Changing a minibinder against tRNA-specific adenosine deaminase

Our target is the tRNA-specific adenosine deaminase from Piscirickettsiaceae.

Here is its sequence: MAKIEQSLEQAHYWLQMAVDLSVKAVTQDRGGPFGAVLVCNNEWVASGQNQVLELNDPTAHAEMQAIRAASQKLARFDLSDCVLYSSCQPCPMCLSAIYWARIPRLVYANSSEQVQAIGFDDAWIAENLGKSLALQPIQSQRIPLETATEALQLWQQKTPKRQY

And here is our starting minibinder: HPPPNNEPLSEEDQAKLKEYVAKGDMGLGRLNLRLLEQRNFLGAQQIVDYLVENGNPDADAYEVMLERAKRQ

Predicted complex (target, then binder):
């Protein structure tokens, strides 16, 4: 992961913006109390707020919305020149999204314990993600299909391709 | 802190605002930053108002940036 340098003053500025957005998410009835900001090459690119309630989208976390908006504005999926500022420690879904986006640096204010204390408890998710699929509370079944490999073979043979 | 240097958005900047919003262009953030650096809070408020009127998802971000600049 690339290391991106920033001053403490800049980090406080952008983190406070994420915090202010988290307040607006609540007061504007968008969703839970979460805000996020993406800064790339020291330039503000995108922000996000929790919009789970506003959009009826259980994945519309502040970090997810910021990543999606930044990728669209920059017309790329590689955000390796960015720092993500989040009002709260990201849940496992958002942390995975940060990895997929190749974002090398995360700054956050509230801990997962503070978030848990107000009813947003992702500890159950985090605990279960460490188990094999067969041991998940989610009932799963594998059904082998001979044709299911076709897309994998096409991808493997594709030339040129943009690997991610 | 210095007094505001309030000017309405020029016709050119109003046209740019509409274009940047329609395309999702990074130019909007740069226009806003220039206005805030100049302490042109009237122009920056016009950006916020346009975004709110159009239901743009960045409206809250631009409002936060404007309010913070006013406090400096």
């Amino acid at each position: 992961m690339a290391k991106i340098e920033q001053s403490l003053e800049q980090a406080h500025y952008w983190l406070q913006m994420a915090v202010d957005l988290s307040v607006k998410a609540v007061t504007q009835d968008r969703g839970g109390p979460f805000g996020a900001v993406l800064v790339c090459n020291n330039e503000w690119v995108a922000s996000g707020q929790n919009q789970v309630l506003e959009l009826n989208d259980p994945t519309a976390h502040a970090e997810m919305q910021a990543i999606r908006a930044a990728s669209q504005k920059l017309a790329r999926f590689d955000l390796s020149d960015c720092v993500l500022y989040s009002s709260c420690q990201p849940c496992p879904m958002c942390l995975s999204a940060i990895y997929w986006a190749r974002i090398p640096r995360l700054v956050y204010a509230n801990s997962s314990e503070q978030v848990q204390a107000i009813g947003f408890d992702d500890a159950w998710i985090a605990e279960n993600l460490g188990k094999s699929l067969a041991l998940q509370p989610i009932q799963s079944q594998r059904i082998p299909l001979e044709t299911a490999t076709e897309a994998l073979q096409l991808w493997q043979q594709k030339t040129p391709k943009r690997q991610y | 802190h210095p007094p505001p240097n309030n000017e309405p958005l020029s016709e050119e900047d109003q046209a740019k605002l509409k274009e940047y919003v329609a395309k999702g262009d990074m130019g909007l953030g740069r226009l806003n930053l220039r206005l805030l650096e100049q302490r042109n809070f009237l122009g920056a408020q016009q950006i916020v108002d346009y975004l709110v009127e159009n239901g743009n998802p960045d409206a809250d971000a631009y409002e936060v940036m404007l309010e913070r600049a006013k406090r400096q």

Nothing here rests on measurement; every structure and every outcome is predicted.

We begin with G29S, and our model estimates that it boosts binding. Glycine, in the binder's second helix, only grazes the target's W44, while serine rests against it. That small side chain probably fills a gap, although binder M26 loses touch with target K73. We keep the change.

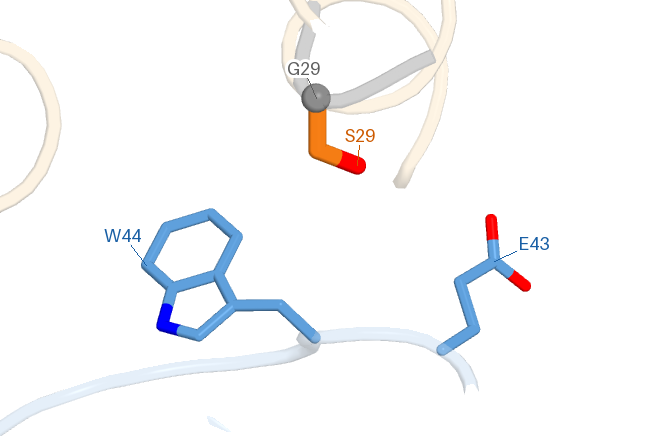
G29S near target E43 and W44, with the old side chain gray, the new one orange and target residues blue. Here and below, any dashes link polar atoms that lie close in one sampled model; the text counts only contacts that most of the models share.

Set against the best design so far, E37Q is indistinguishable in predicted binding. Neither side chain at this second-helix position holds a contact with the target, so we stay with glutamate.

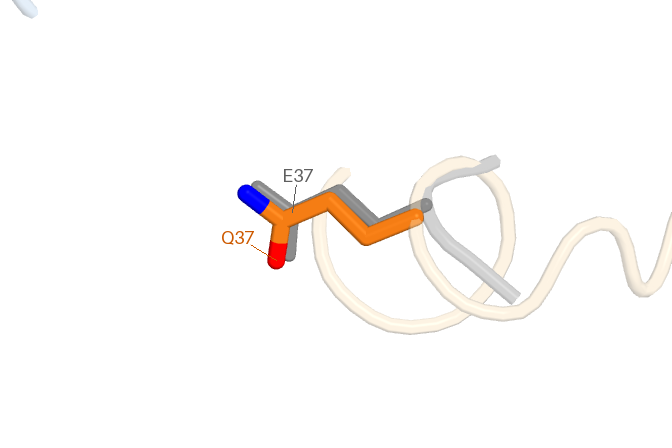
E37Q, with no target residue near enough to draw.

The E67D design is expected to bind on par with the best so far. Glutamate, in the fourth helix, just brushes target K24, and the shorter aspartate has no lasting partner. Little seems at stake, and E67 stays.

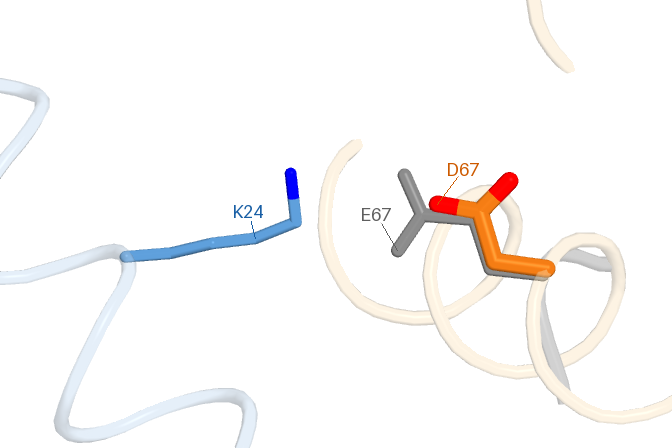
E67D beside target K24.

Our model estimates that R30H leaves binding about the same. The binder's second-helix arginine lies against target E43 and forms a salt bridge with it. Histidine offers a hydrogen bond instead, and binder M26 regains target K73, which may compensate. We retain arginine.

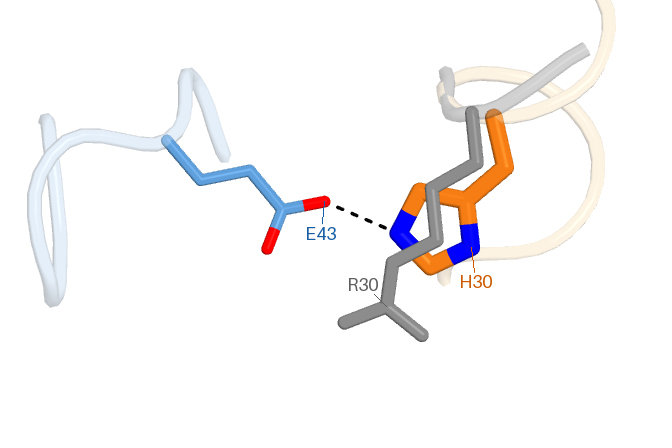
The binder's R30H beside target E43.

Compare A61S with the best design so far, and predicted binding is much the same. This fourth-helix alanine lightly touches target M17, L21, W44 and S47. Serine settles against W44 and hydrogen-bonds to S47, but binder E63 and R68 lose contacts with target K24 and Y13, perhaps cancelling the gain. We set it aside.

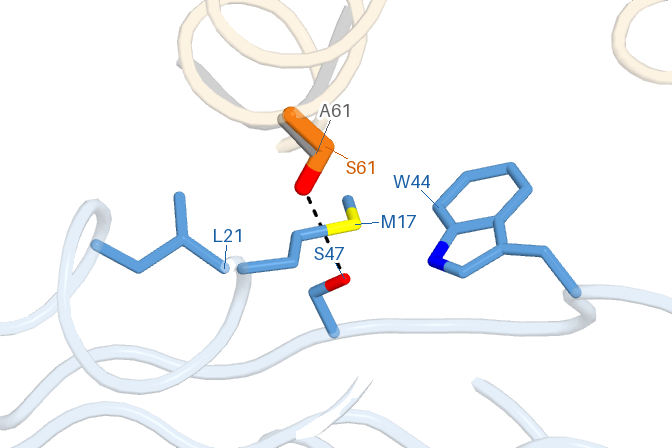
A61S among target M17, L21, W44 and S47.

The D60E design is expected to bind far more weakly than the best so far. Aspartate, in the fourth helix, sits against target K24 and Q49, hydrogen-bonds to Q49 and pairs with the target's R30. Glutamate keeps both polar links and adds one to target Q28, but the close packing goes, as does binder E63's packing against K24. The longer acid may fit poorly, and we keep aspartate.

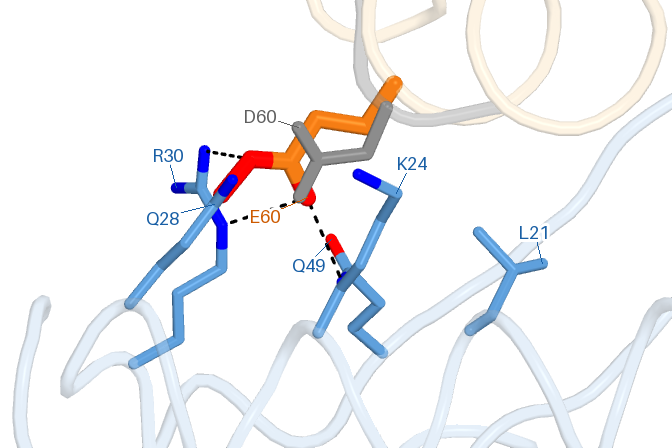
D60E among target K24, Q28, R30 and Q49.

For A61N, our model estimates sharply diminished binding. Asparagine presses on target M17 and W44, which alanine only skims, while binder M26 loses target E43 and L74, and binder S29 loses W44. Since serine is tolerated, the larger amide plausibly pries the second helix away. We discard it.

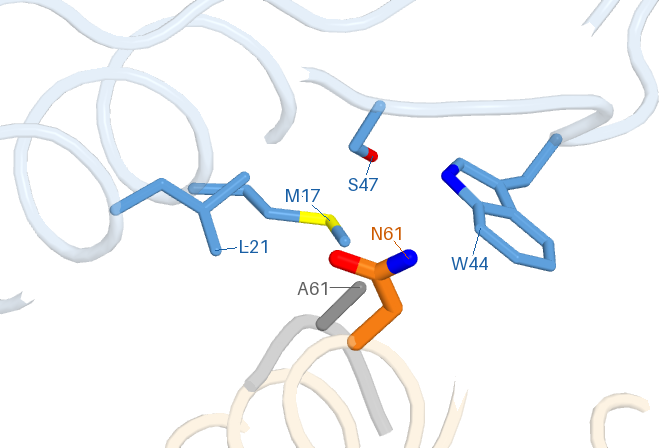
A61N among target M17, L21, W44 and S47.

Next to the best design so far, Q72R shows no real difference in computed binding. The glutamine at the binder's tail has no stable partner, and arginine scarcely reaches target Y13. We leave the glutamine.

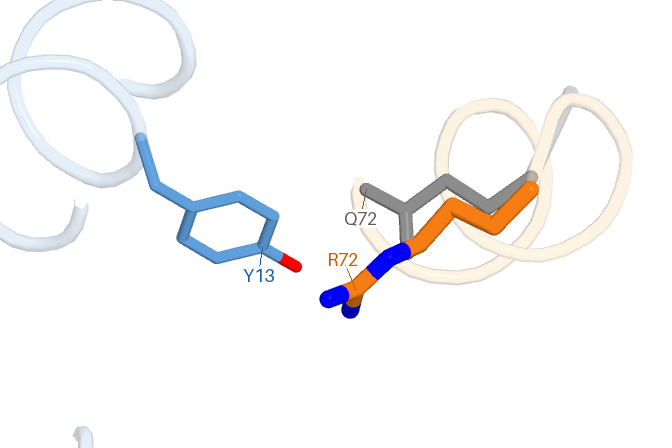
The binder's Q72R near target Y13.

The G24N design is predicted to bind more strongly than the best so far. This loop glycine hardly meets target Q72 and K73. Asparagine lies against K73, and binder M26 recovers its contact there too, so together they may cradle the lysine's long side chain. We carry N24 forward with S29.

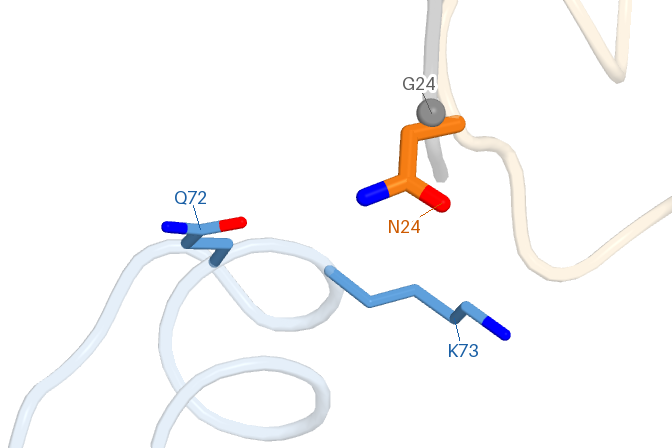
G24N beside target Q72 and K73.

Our model estimates that N24S diminishes binding. Serine, like glycine, makes only glancing contact with target K73, which suggests that this position needs asparagine's reach. N24 stays.

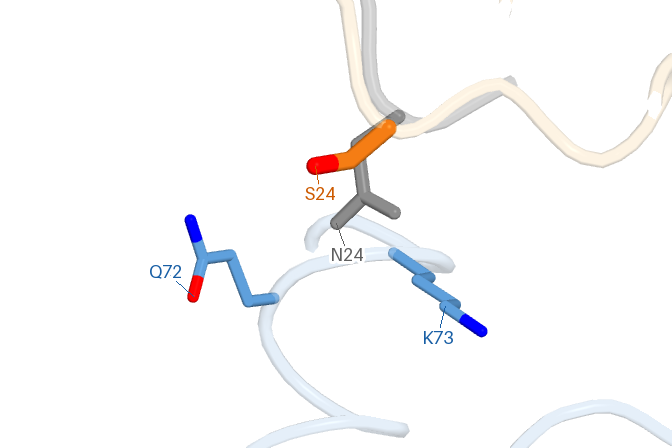
N24S beside target Q72 and K73.

When R68K is set against the best design so far, predicted binding is comparable. The fourth-helix arginine leans on target Y13 and Q16 and forms a salt bridge with D20. Lysine keeps only Y13, so that bridge appears dispensable here. We do not adopt the change.

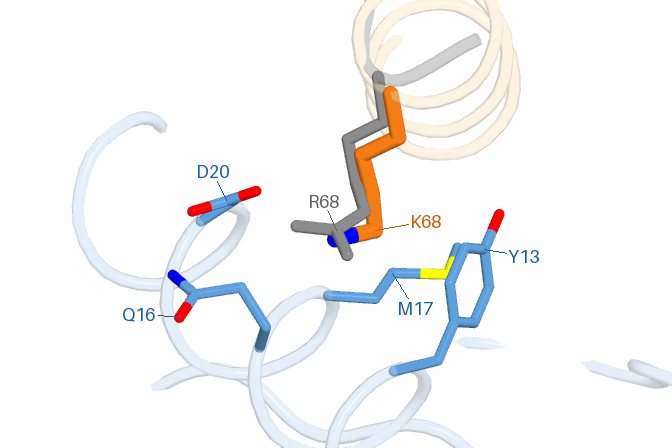
R68K among target Y13, Q16, M17 and D20.

The D58Y+D60Y+E63Q design is expected to bind much more weakly than the best so far. The original fourth-helix acids pair with target K73, R30 and K24, respectively. The changed binder cannot be placed reliably, so its contacts are unknown. Lost charge pairing and bulky rings are both plausible causes, and we drop the set.

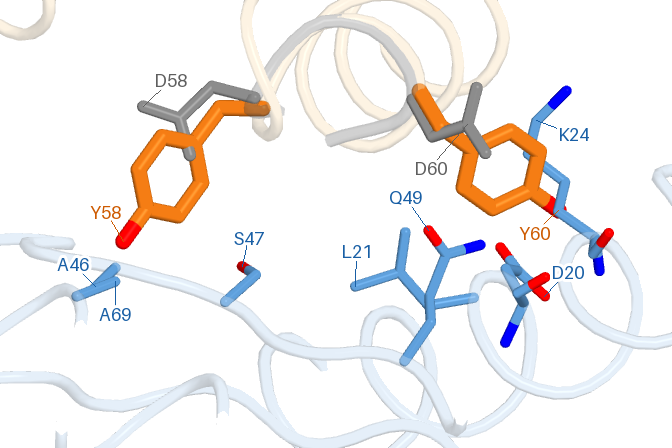
D60Y and D58Y, laid onto the earlier design's pose, near target K24, A46, S47 and Q49.

Our model estimates that D58E+A61S+R68I boosts binding. Glutamate preserves aspartate's contact with target W44 and its salt bridge to K73. Serine again meets target W44 and hydrogen-bonds to S47. Isoleucine keeps target Y13 and Q16 and trades the D20 bridge for M17, a natural partner for a hydrophobic side chain.

Elsewhere, binder R71 takes over target D20, binder S29 hydrogen-bonds to the backbone of target W44, and binder R30 gains packing against target E43, though binder D60 sits less closely on target Q49. A61S alone was neutral in an earlier background, so we credit the combination and carry all three forward.

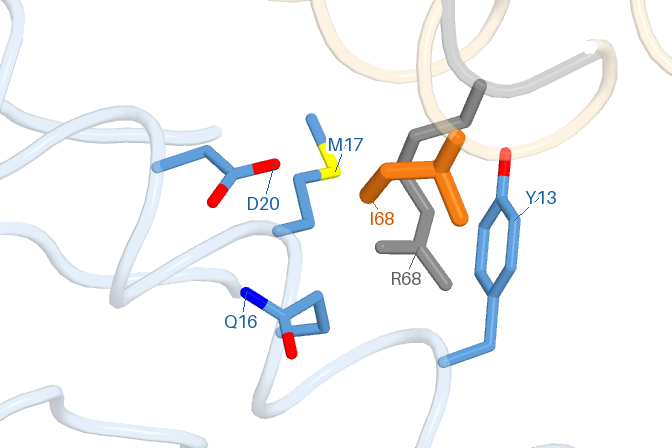
R68I among target Y13, Q16, M17 and D20.

Against the best design so far, R30L+L36K+E58Q is far inferior in predicted binding. Leucine gives up arginine's hold on target E43. Glutamine loses the bridge to target K73, though it keeps W44 and adds A46 and S47. In the second helix, lysine turns a faint touch on target Y13 into a hydrogen bond, while binder S29 loses its bond to the target backbone. The missing salt bridges may outweigh the gains, but we cannot separate the changes, and we keep none.

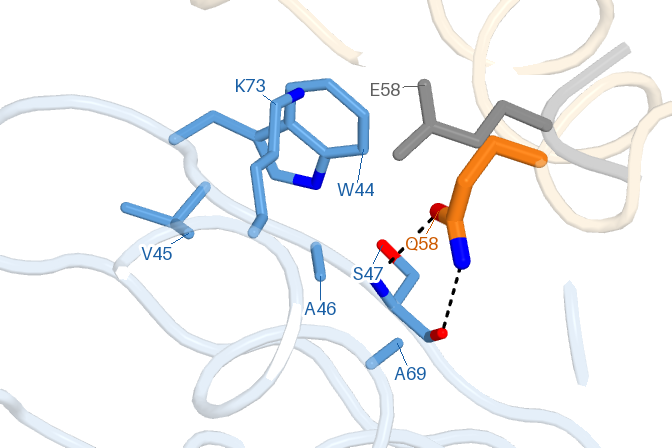
E58Q near target W44, A46, S47 and K73.

The R30E+E63K+I68V design is predicted to bind far more weakly than the best so far. Glutamate puts a negative charge beside target E43, lysine abandons the bridge to target K24, and valine falls short of target M17. Binder M26, S29 and D60 also lose contacts. Charge repulsion is a likely contributor, and we reject the set.

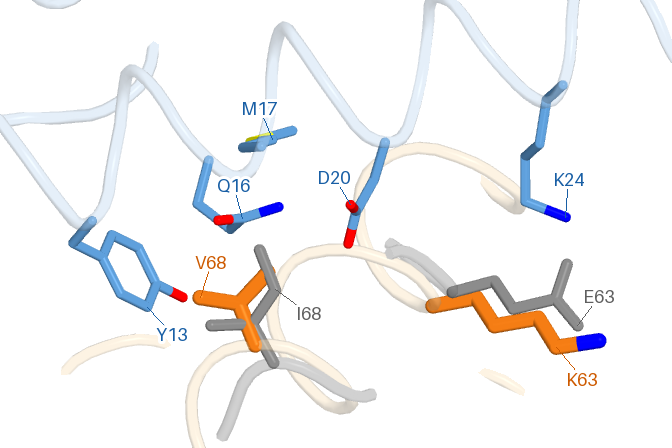
I68V and E63K near target Y13, Q16, M17 and K24.

Our model estimates that R30E+D60S+I68F greatly diminishes binding. Again glutamate faces the like charge of target E43. Serine exchanges aspartate's links to target K24, R30 and Q49 for a hydrogen bond to Q28, and phenylalanine keeps target Y13 and Q16 but misses M17. A new bridge from binder E67 to target K24 apparently cannot make up for this. No single change can be blamed, and none is kept.

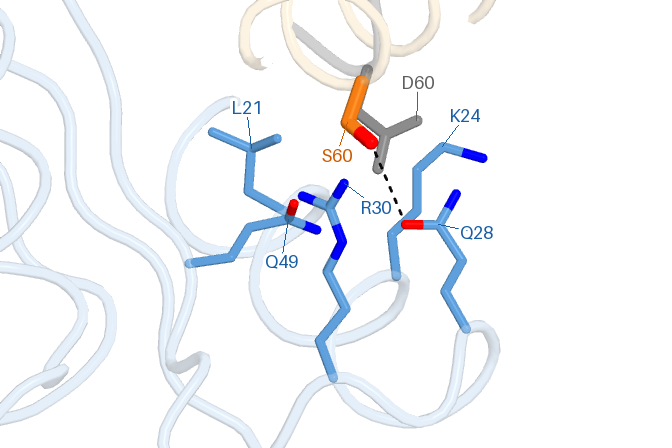
D60S among target K24, Q28, R30 and Q49.

Set E58S against the best design so far, and its computed binding is inferior. Glutamate rests on target W44 and pairs with K73, while serine holds neither. Both reach and charge probably help, so E58 stays.

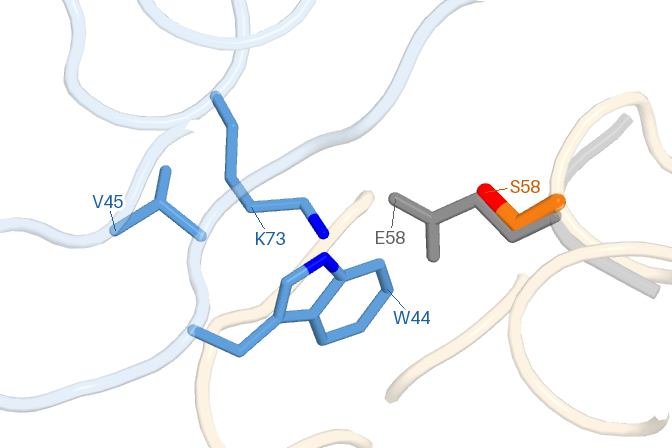
E58S near target W44, V45 and K73.

The D60Q design is expected to bind about as well as the best so far. Glutamine keeps the packing against target K24 and the hydrogen bond to Q49, and adds one to Q28. The bridge to target R30 disappears, as does binder E63's bridge to K24. Glutamine is about as long as glutamate, so length alone cannot explain D60E. Staying against K24 may matter, but the contacts do not settle it. We retain aspartate.

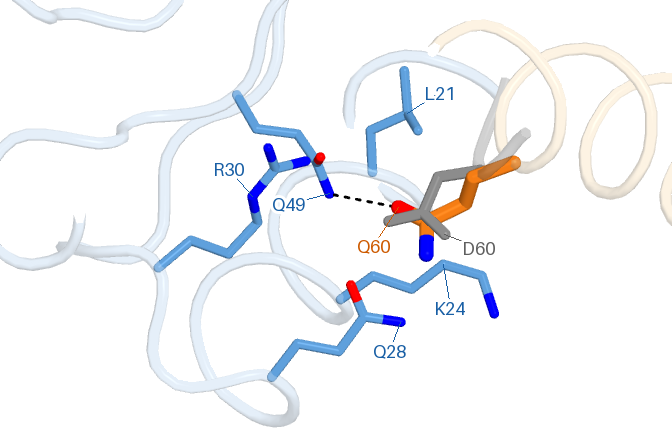
D60Q among target K24, Q28, R30 and Q49.

The best design overall is therefore G24N+G29S+D58E+A61S+R68I. It is predicted to bind far better than the start, with a confidently modelled interface.

Here is its sequence: HPPPNNEPLSEEDQAKLKEYVAKNDMGLSRLNLRLLEQRNFLGAQQIVDYLVENGNPEADSYEVMLEIAKRQ

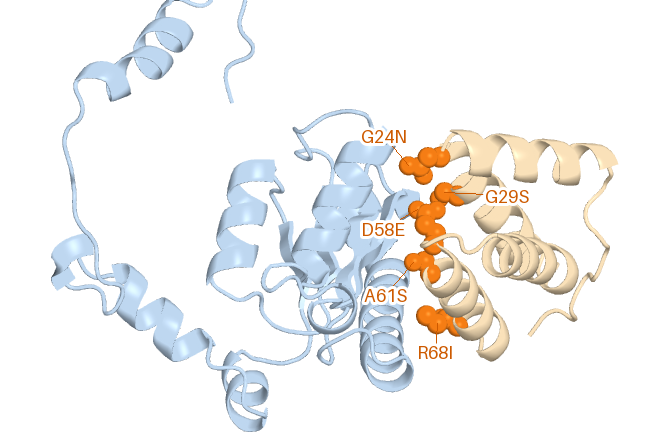
The whole final complex, with the target pale blue, the binder pale orange and side chains that differ from the start as orange spheres.

So what does this target want? The predictions favor a binder that surrounds target W44, using small serines at 29 and 61 alongside E58, Y62 and M65. They favor hydrophobic side chains, binder V64, M65 and I68, over target M17 and its neighbors, with binder R71 pairing with target D20. At target K73, they favor asparagine at 24 and an acid at 58, while binder M26 spans target E43, V45, K73 and L74.

Binder position 30 fares best with a partner for target E43, either arginine or histidine, and position 60 accepts aspartate or glutamine lying against target K24. The changes tried at 37, 67 and 72 make little difference. The predictions argue against asparagine at 61, glutamate at 60, serine at 24 or 58, and combinations that strip away several salt bridges or bring like charges together.